This site poses a problem of mixed chemistry. The target is a VapC family toxin from Euryarchaeota, the toxin half of a type II toxin-antitoxin system, and the surface in question sets several acidic side chains beside a lysine, exposed backbone and a few greasy patches. A binder has to answer the charges without burying any unpaired, and still find something to pack against. The binder here is a nanobody, a single antibody domain that makes contact mostly through three loops, CDR1, CDR2 and CDR3. Structures and effects on binding alike come from a computational model's assessment of the interface; none has been measured.

Target sequence: MPKKCSLDTGLITLYLTGELPEKWTRVANGISKGRTTGLVPEGVVSETYYQLLKDHRKEEVERMIMKLKGIQGIRLVEINNRIAILSGYYHFRFREFGLSLVDCSLLAIGHMEKAEIYTTDGNLKLAAKKLNIPCNHIVI
Starting binder sequence: QVQLVESGGGLVQVGGSLRLSCVVSGSGFRLSDVGWYRQAPGKRREMVADITRRGNTKYAGSVKGRFTISRDNAKKTSYLQMNNVKPEDTGVYYCRLSFSNEYWGQGTQVTVSS

Computed backbone of the complex, before any changes:
């Protein structure tokens, strides 16, 4: 189990809706018990909110987001100037990969925090590999 | 890595039916909305139908009641059933996969003839 991991929007969405595949529940349990720090960039919270509203009432989505924030091992990561600039650079460098700016903040945080990335996006996995950042691709 | 391949386009008579398919390879289908868009020559690409990952649907007014969008998550495939087609339905039909990022297929031509 990694000491720190960073979590993309797809993984957080699956977790909050109870749809996370069984083979990935081990990392979720490690986070909920505080054995692993789960880093969640602010942009991932915003994207998750948007995705959940597609199928849930606003009140329910807000409860789900508050539940996420209450998990012992979850740490919200504010986007400071260093993360912002590095994310912008990765957004340009990997522009042919179709990564969002939020995806690129996961790369920046992975680099700066030495965090292992957990993602549902194979293109994010490819970019992480080019940066020598450990990355687990959750195939769904 | 994510690829979308549309199929099922072709020539169809006014009032006829046609079914388009969009097969998605790679990951992310189950998280994503699927949309069908169309573009006639010289016109803007317009939304035709959308289906969320949980199956909620939305249609353009011009096709409501005639077209049906569906998805098969096990096959990573979306379908657009086009019934009672009209000349204004002619165009290139594109599949769109959308979550954090969006991906588009190459399109399939539908031509409605009288």
């Amino acid at each position: 189990m990694p000491k720190k991991c960073s979590l993309d929007t797809g993984l957080i969405t699956l977790y909050l809706t109870g749809e996370l595949p069984e083979k990935w529940t081990r990392v979720a349990n490690g986070i909920s018990k505080g054995r692993t720090t789960g880093l969640v960039p602010e942009g991932v919270v915003s994207e998750t909110y948007y995705q959940l509203l597609k199928d849930h009432r606003k009140e329910e989505v807000e409860r789900m987001i508050m539940k996420l924030k209450g998990i012992q091992g979850i740490r919200l990561v504010e986007i400071n100037n260093r993360i912002a600039i590095l994310s912008g650079y990765y957004h340009f460098r990997f522009r042919e990969f179709g990564l969002s700016l939020v995806d690129c903040s996961l790369l920046a945080i992975g680099h700066m925090e030495k965090a292992e990335i957990y993602t549902t996006d194979g293109n994010l996995k490819l970019a992480a590999k080019k940066l020598n950042i450990p990355c687990n691709h959750i195939v769904i | 890595q994510v690829q979308l391949v549309e199929s099922g386009g072709g020539l169809v008579q006014v009032g006829g039916s046609l079914r388009l398919s969009c097969v998605v390879s790679g990951s992310g289908f189950r998280l994503s909305d699927v949309g069908w868009y169309r573009q006639a020559p010289g016109k803007r690409r317009e939304m035709v139908a959308d289906i969320t990952r949980r199956g909620n649907t939305k249609y353009a007014g011009s096709v409501k009641g005639r077209f049906t969008i569906s998805r098969d998550n096990a096959k990573k495939t979306s379908y657009l059933q086009m019934n009672n087609v009209k000349p204004e339905d002619t165009g290139v039909y594109y599949c769109r996969l959308s979550f954090s990022n969006e991906y588009w297929g190459q399109g399939t031509q539908v031509t409605v003839s009288s």

Residues are numbered sequentially along each chain. In the starting model, the binder's CDR1 places Leu31 on the target's Gly10, Leu14, Thr120 and Ile140, while Asp33 pairs with Lys54. In CDR2, Arg53 and Arg54 both reach Glu19, and Thr52 and Asn56 hydrogen-bond to Asp55. In CDR3, Phe99 packs on Thr9, Gly10 and Gln51, Ser100 bonds to Glu47, and Asn101 bonds to Asp121 and nearby backbone. This is the first running best.

The first candidate carries p.Asn56Arg in CDR2, where Asn56 hydrogen-bonds to the target's Asp55. The swap is worth a look, because it is predicted to leave binding to the target about where it was, and the running best stays. Arg56 forms a salt bridge with Asp55 and bonds to the backbone of Lys54, but Thr52 loses its bond to Asp55. The gain in charge pairing is probably offset by such losses.

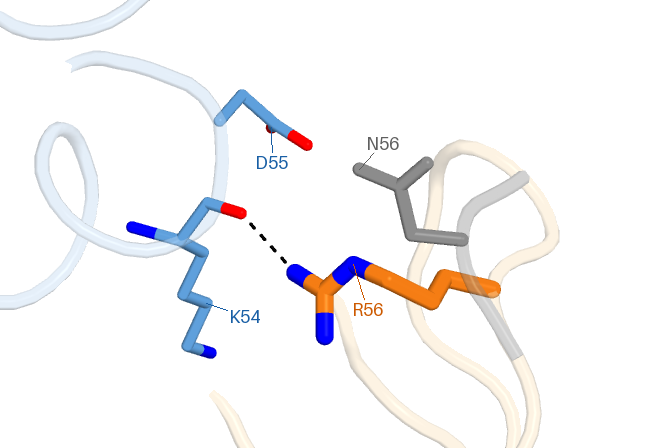
Close-up of p.Asn56Arg near the target's Lys54 and Asp55, with the old side chain in gray, the new one in orange and target residues in blue. Throughout, dashed lines are the polar contacts of just the one model drawn; the text counts only contacts that most of the models share.

The next candidate joins p.Asp33Asn + p.Arg53Ser. Asp33 in CDR1 forms a salt bridge with the target's Lys54, and Arg53 in CDR2 forms one with Glu19. Against the target, the pair makes for a much worse binder, by prediction, and is not kept. Neither new residue settles into a reliable modelled position. Ser53 is short and uncharged, so Glu19 likely loses a partner, but the pair cannot show how much each swap costs.

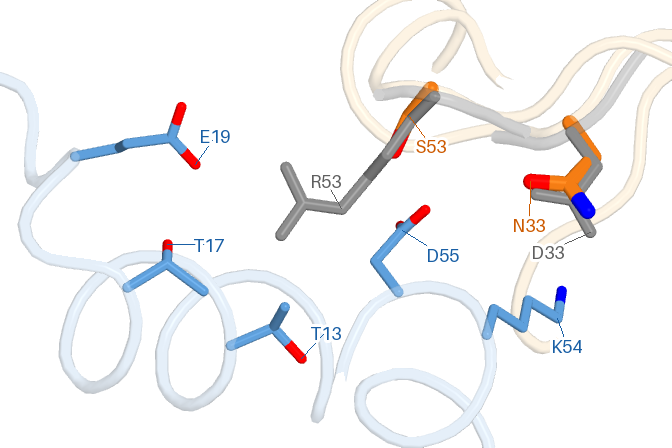
Close-up of p.Asp33Asn + p.Arg53Ser, with the target's Glu19, Lys54 and Asp55 among the residues drawn.

In CDR3, p.Ser100Tyr replaces a small residue that hydrogen-bonds to the target's Glu47. The swap leaves the predicted hold of the binder on the target, versus the running best, looser, so it is dropped. The model gives Tyr100 no dependable placement and thus no contacts to interpret. Tyrosine is far larger than serine, and a lack of room is a plausible reason.

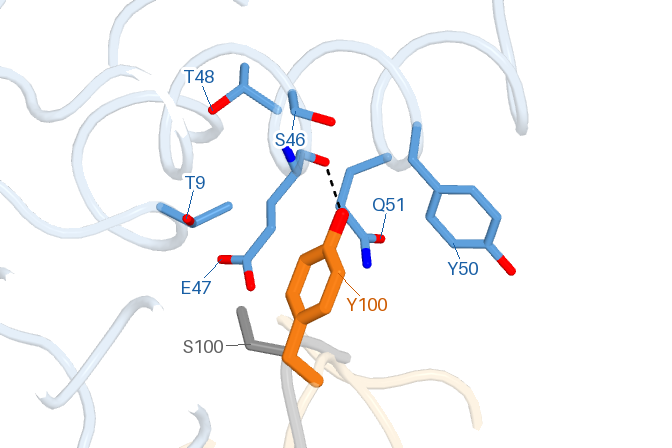
Close-up of p.Ser100Tyr, with the target's Thr9, Glu47 and Gln51 among the residues drawn.

A candidate with p.Arg53Met returns to the CDR2 arginine that pairs with the target's Glu19. Against the target, the swap is predicted to be strongly unfavorable, and the running best is unchanged. Met53 has no trustworthy modelled pose. Methionine is long but uncharged, so it cannot replace the salt bridge to Glu19, which is the likely difficulty.

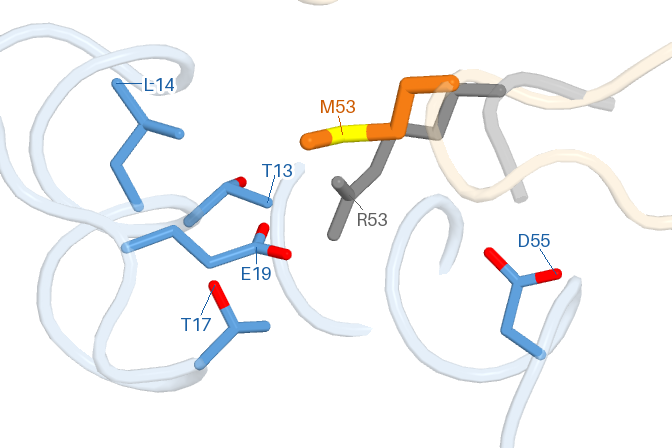
Close-up of p.Arg53Met, with the target's Glu19 and Asp55 among the residues drawn.

Next come p.Arg54Tyr + p.Tyr103Ile. Arg54 in CDR2 pairs with the target's Glu19 and packs on Asp55, while Tyr103 in CDR3 only grazes Asp121 and Asn123. With both introduced, the predicted affinity of the binder for the target falls, and the candidate is set aside. Neither new side chain is placed reliably, so the contacts don't explain the drop, and the pair cannot say which swap is responsible.

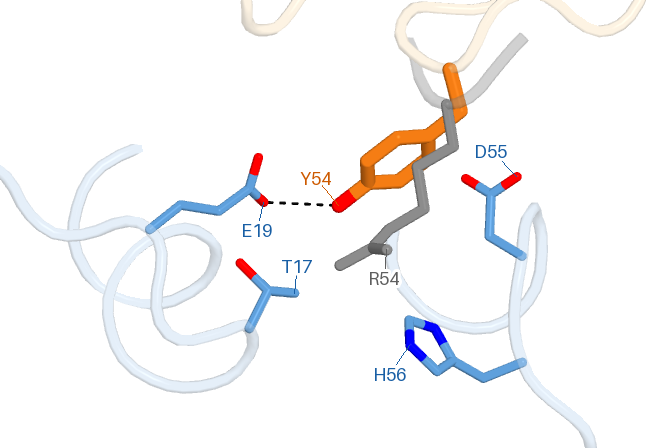
Close-up of p.Arg54Tyr, drawn from the candidate that also carries p.Tyr103Ile, near the target's Glu19 and Asp55.

The same arginine changes again in p.Arg54Leu, this time alone; it still starts from the salt bridge to the target's Glu19 and the packing on Asp55. Relative to the running best, binding is predicted to improve, so Leu54 is carried forward. It keeps the packing on Asp55 but gives up the salt bridge, and Ser27 loses its bond to His137. With Arg53 still available to Glu19, a second arginine there may be more than the site needs.

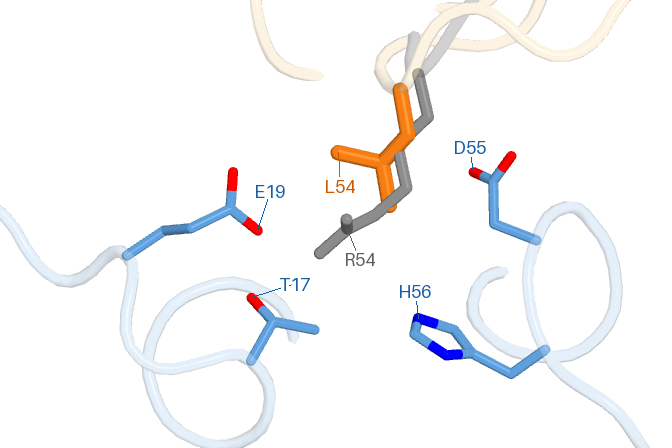
Close-up of p.Arg54Leu near the target's Glu19 and Asp55.

In p.Thr52His, the swap falls on a CDR2 threonine that both hydrogen-bonds to and packs on the target's Asp55. It is worth a look, because it is predicted to impair binding to the target; the running best stays. His52 lies against Lys54 and Asp55 without the hydrogen bond. Leu54 and Asn56 also lose their contacts with Asp55, even as Arg30 gains packing on Ile140. The bulkier ring may be crowding its neighbors.

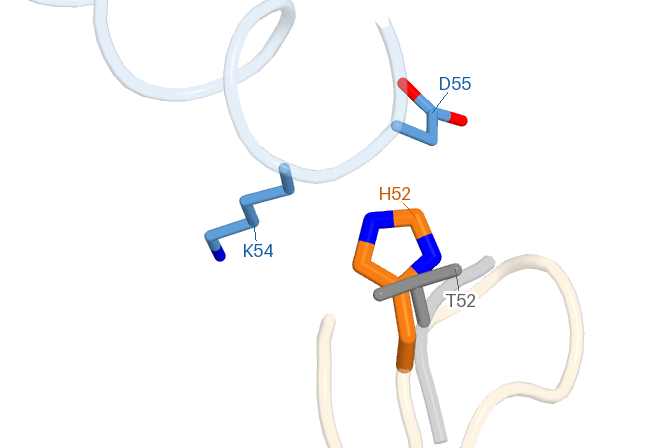
Close-up of p.Thr52His near the target's Lys54 and Asp55.

Another candidate combines p.Asp33Asn + p.Leu54Ile. Asp33 holds the target's Lys54 by a salt bridge, and Leu54 packs on Asp55. Against the target, the pair is predicted to make for a much worse binder, and it is not carried on. Ile54 still packs on Asp55, and Arg53 gains a bond to Thr17, but Asn33 hardly meets Lys54. That weakened contact is a likely contributor, though the two swaps are not separated.

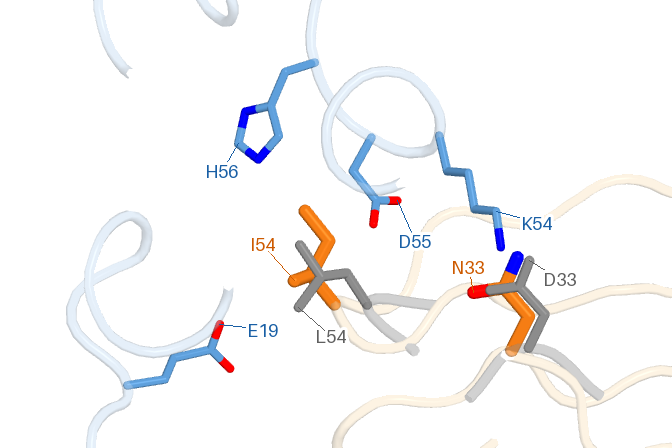
Close-up of p.Asp33Asn + p.Leu54Ile, with the target's Lys54 and Asp55 among the residues drawn.

Now p.Leu54Glu + p.Phe99Leu. Leu54 packs on the target's Asp55; Phe99, in CDR3, packs on Thr9, Gly10 and Gln51, and its backbone bonds to Gln51. The pair leaves the predicted hold of the binder on the target, versus the running best, far looser, and it is discarded. Neither new residue has a reliable pose. Glu54 would bring a negative charge toward Asp55, which is probably unwelcome, but the share owed to Leu99 stays unknown.

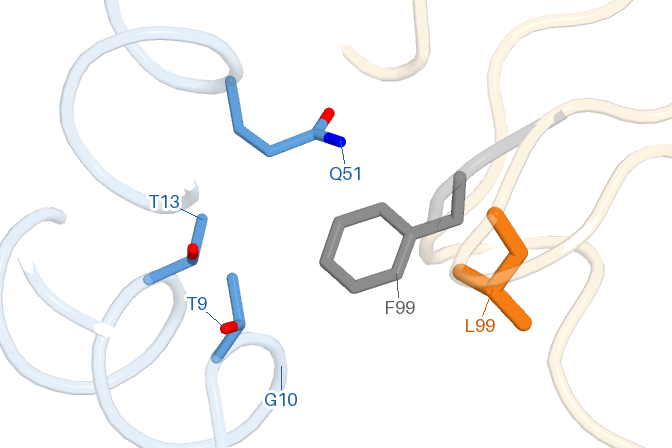
Close-up of p.Phe99Leu, laid onto the earlier design's pose, near the target's Thr9, Gly10 and Gln51.

In CDR3, p.Asn101Arg replaces a residue that, in the running best, makes only slight contact with the target's Gly98 and Asp121. Against the target, the swap is predicted to be favorable, and Arg101 joins the running best. It forms salt bridges with Asp103 and Asp121, packs on Gly98 and bonds to that residue's backbone. A positive side chain between two acids is the natural explanation.

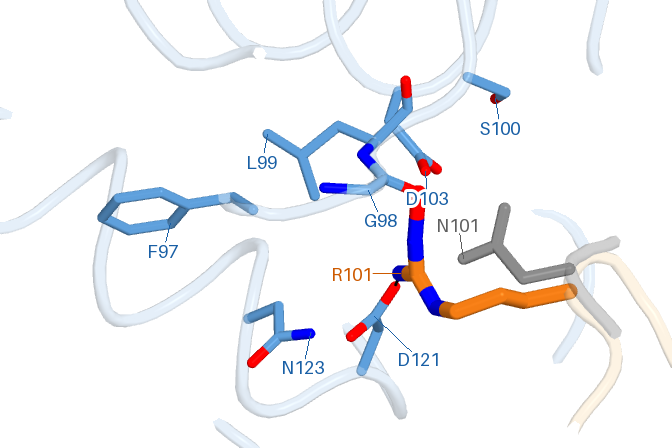
Close-up of p.Asn101Arg, with the target's Gly98, Asp103 and Asp121 among the residues drawn.

The next pair is p.Arg30Gly + p.Ser100Thr. In the running best, Arg30 of CDR1 forms a salt bridge with the target's Glu19, and Ser100 just brushes Gln51. With both introduced, the predicted affinity of the binder for the target holds roughly steady, so the running best stays. Gly30 has only a faint contact with Ile140, while Thr100 packs on Thr9 and Glu47. A loss and a gain may be canceling, but the pair cannot prove it.

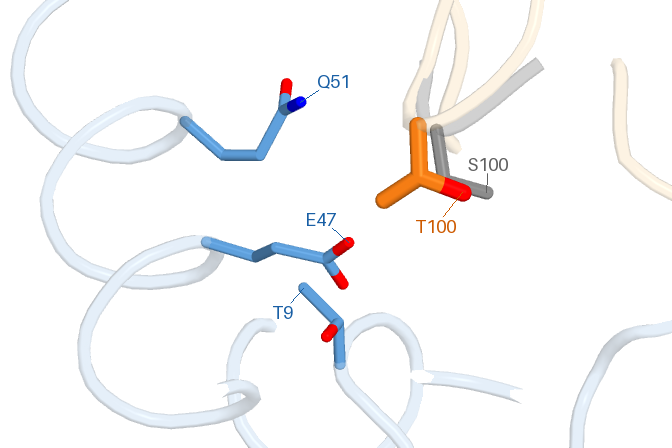
Close-up of p.Ser100Thr, drawn from the candidate that also carries p.Arg30Gly, near the target's Thr9, Glu47 and Gln51.

Position 52 comes up again with p.Thr52Val, which starts from the same hydrogen bond to, and packing on, the target's Asp55. Relative to the running best, binding is predicted to deteriorate badly, and Thr52 remains. Val52 makes only marginal contact with Lys54 and Asp55, Asn56 loses its bond to Asp55, and Arg101 loses its salt bridge to Asp103. Valine is close to threonine in size but has no hydroxyl, so the missing hydrogen bond is the likely root.

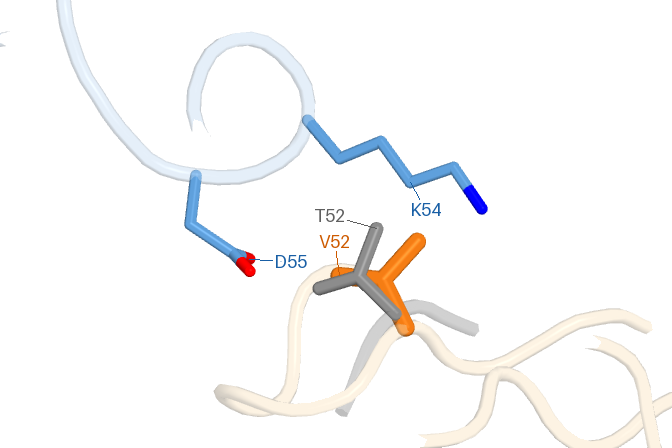
Close-up of p.Thr52Val near the target's Lys54 and Asp55.

At the edge of CDR2, p.Lys58Glu reverses the charge of a residue with no lasting contact with the target. The swap is worth a look, because it is predicted to impair binding to the target, and it is not adopted. Glu58 makes no lasting contact either, so the contacts don't explain the result.

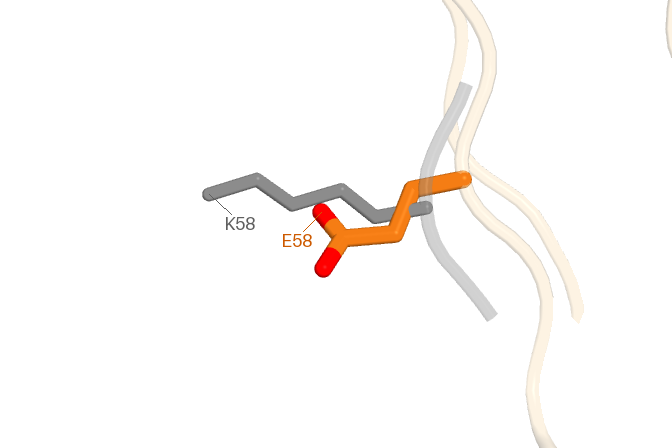
Close-up of p.Lys58Glu, with no target residue close enough to be drawn.

With p.Phe99Lys, the CDR3 aromatic that packs on the target's Thr9, Gly10 and Gln51 changes by itself. Against the target, the swap makes for a worse binder, by prediction, and Phe99 stays. Lys99 finds a salt bridge with Asp121, but the packing is gone, and Arg101 loses its salt bridge to Asp103. One new charge pair probably doesn't repay the lost aromatic surface.

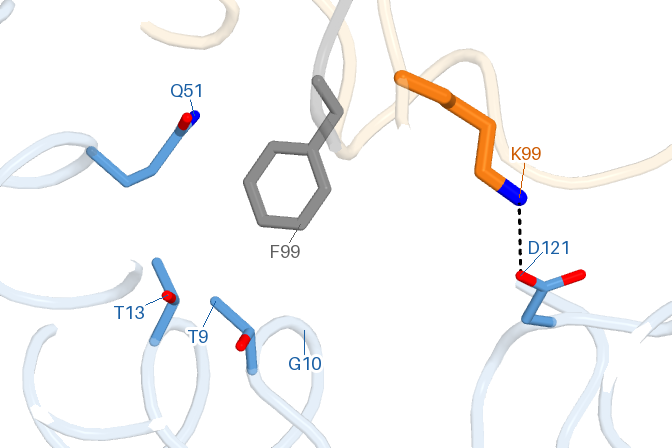
Close-up of p.Phe99Lys, with the target's Thr9, Gln51 and Asp121 among the residues drawn.

The candidate p.Asn56Lys revisits the CDR2 asparagine bonded to the target's Asp55. The swap leaves the predicted hold of the binder on the target, versus the running best, about as it was, and Asn56 is retained. Lys56 packs on Asp55 and bonds to its backbone, and Arg30 gains a bond to the backbone of Glu19. One polar contact with Asp55 seems to stand in for another.

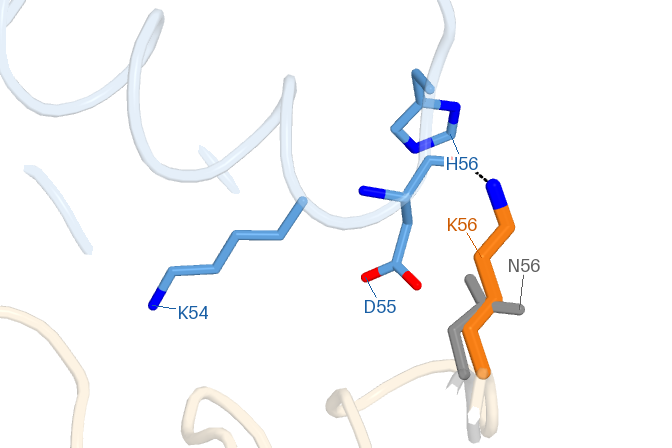
Close-up of p.Asn56Lys near the target's Lys54, Asp55 and His56.

In p.Tyr103Val, the swap is at the CDR3 tyrosine that scarcely reaches the target's Asn123. Against the target, it is predicted to have little or no effect, and the running best stands. Val103 makes no lasting contact, and with so little there beforehand, there is probably little to lose.

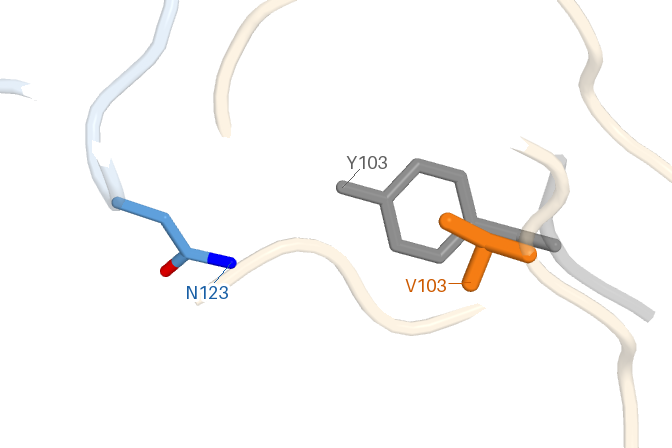
Close-up of p.Tyr103Val near the target's Asn123.

The next candidate joins p.Asp33Thr + p.Ser100Thr. Asp33 packs on and forms a salt bridge with the target's Lys54, and Ser100 only skims Gln51. With both introduced, the predicted affinity of the binder for the target rises, and both are carried forward. Thr33 hydrogen-bonds to Lys54, Thr100 packs on Thr9 and Glu47, and Arg101 adds a bond to the backbone of Phe97. The small new packing surface of Thr100 may help, but the gain belongs to the pair until the swaps are tested apart.

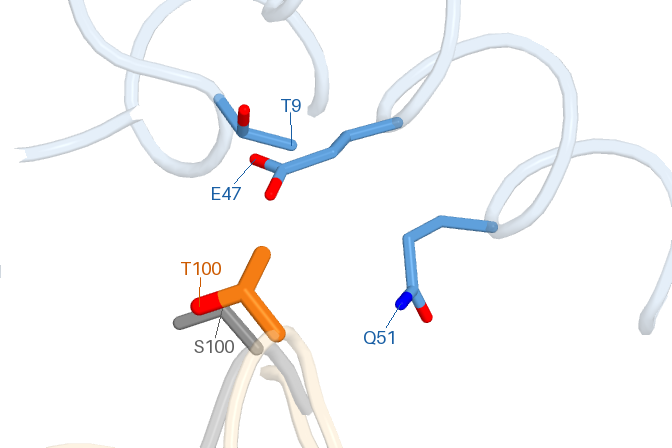
Close-up of p.Ser100Thr, drawn from the candidate that also carries p.Asp33Thr, near the target's Thr9, Glu47 and Gln51.

Thr52, still bonded to and packed on the target's Asp55, is replaced once more in p.Thr52Asp. Relative to the running best, binding is predicted to deteriorate sharply, and the swap is rejected. Asp52 has no dependable pose. It would set one negative charge near another, so repulsion from Asp55 is a reasonable inference.

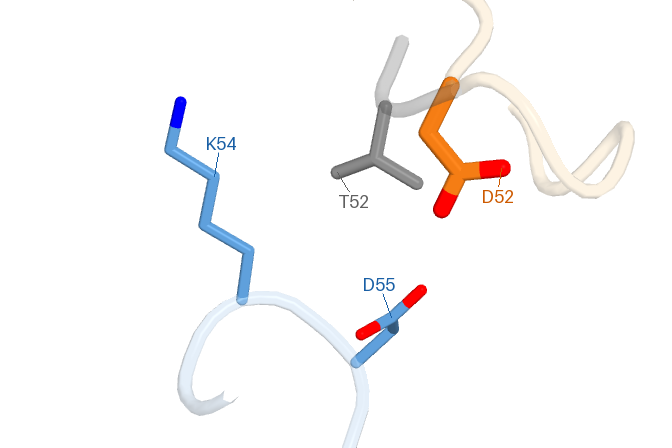
Close-up of p.Thr52Asp near the target's Lys54 and Asp55.

The overall best is therefore the candidate carrying p.Asp33Thr + p.Arg54Leu + p.Ser100Thr + p.Asn101Arg. It is predicted to bind far better than the starting design, though the model's confidence in its interface is only moderate.

Final binder sequence: QVQLVESGGGLVQVGGSLRLSCVVSGSGFRLSTVGWYRQAPGKRREMVADITRLGNTKYAGSVKGRFTISRDNAKKTSYLQMNNVKPEDTGVYYCRLSFTREYWGQGTQVTVSS

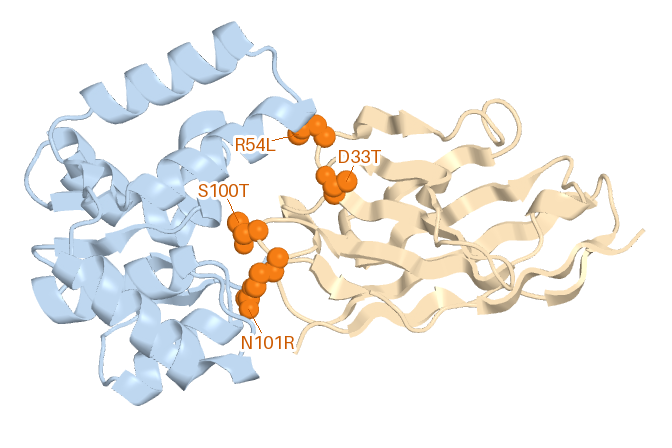
The whole final complex, target in pale blue and binder in pale orange, with the side chains that differ from the start as orange spheres.

What does this target want from a binder? The predictions favor a small side chain at 52 that can hydrogen-bond to the target's Asp55: threonine outdoes histidine, valine and aspartate. They favor arginine at 53, facing Glu19, since methionine alone costs a great deal. At 54 they favor leucine over arginine; tyrosine, isoleucine and glutamate fare badly there, but only in company with other swaps. Position 56 is forgiving, with asparagine, arginine and lysine all finding Asp55.

In CDR3, the predictions favor an aromatic at 99 for packing on Thr9, Gly10 and Gln51, and arginine at 101 between Asp103 and Asp121. At 100 a small residue suits better than tyrosine, and threonine is promising though never tested alone. At 33, threonine sits in the best design and asparagine only in poor ones, always alongside another swap, so that lesson is provisional. Position 103 tolerates valine, and glutamate at 58 is best avoided even though no contact says why. Leu31 and Ser27 touch the target throughout the final model but are never varied, so their importance remains an open question.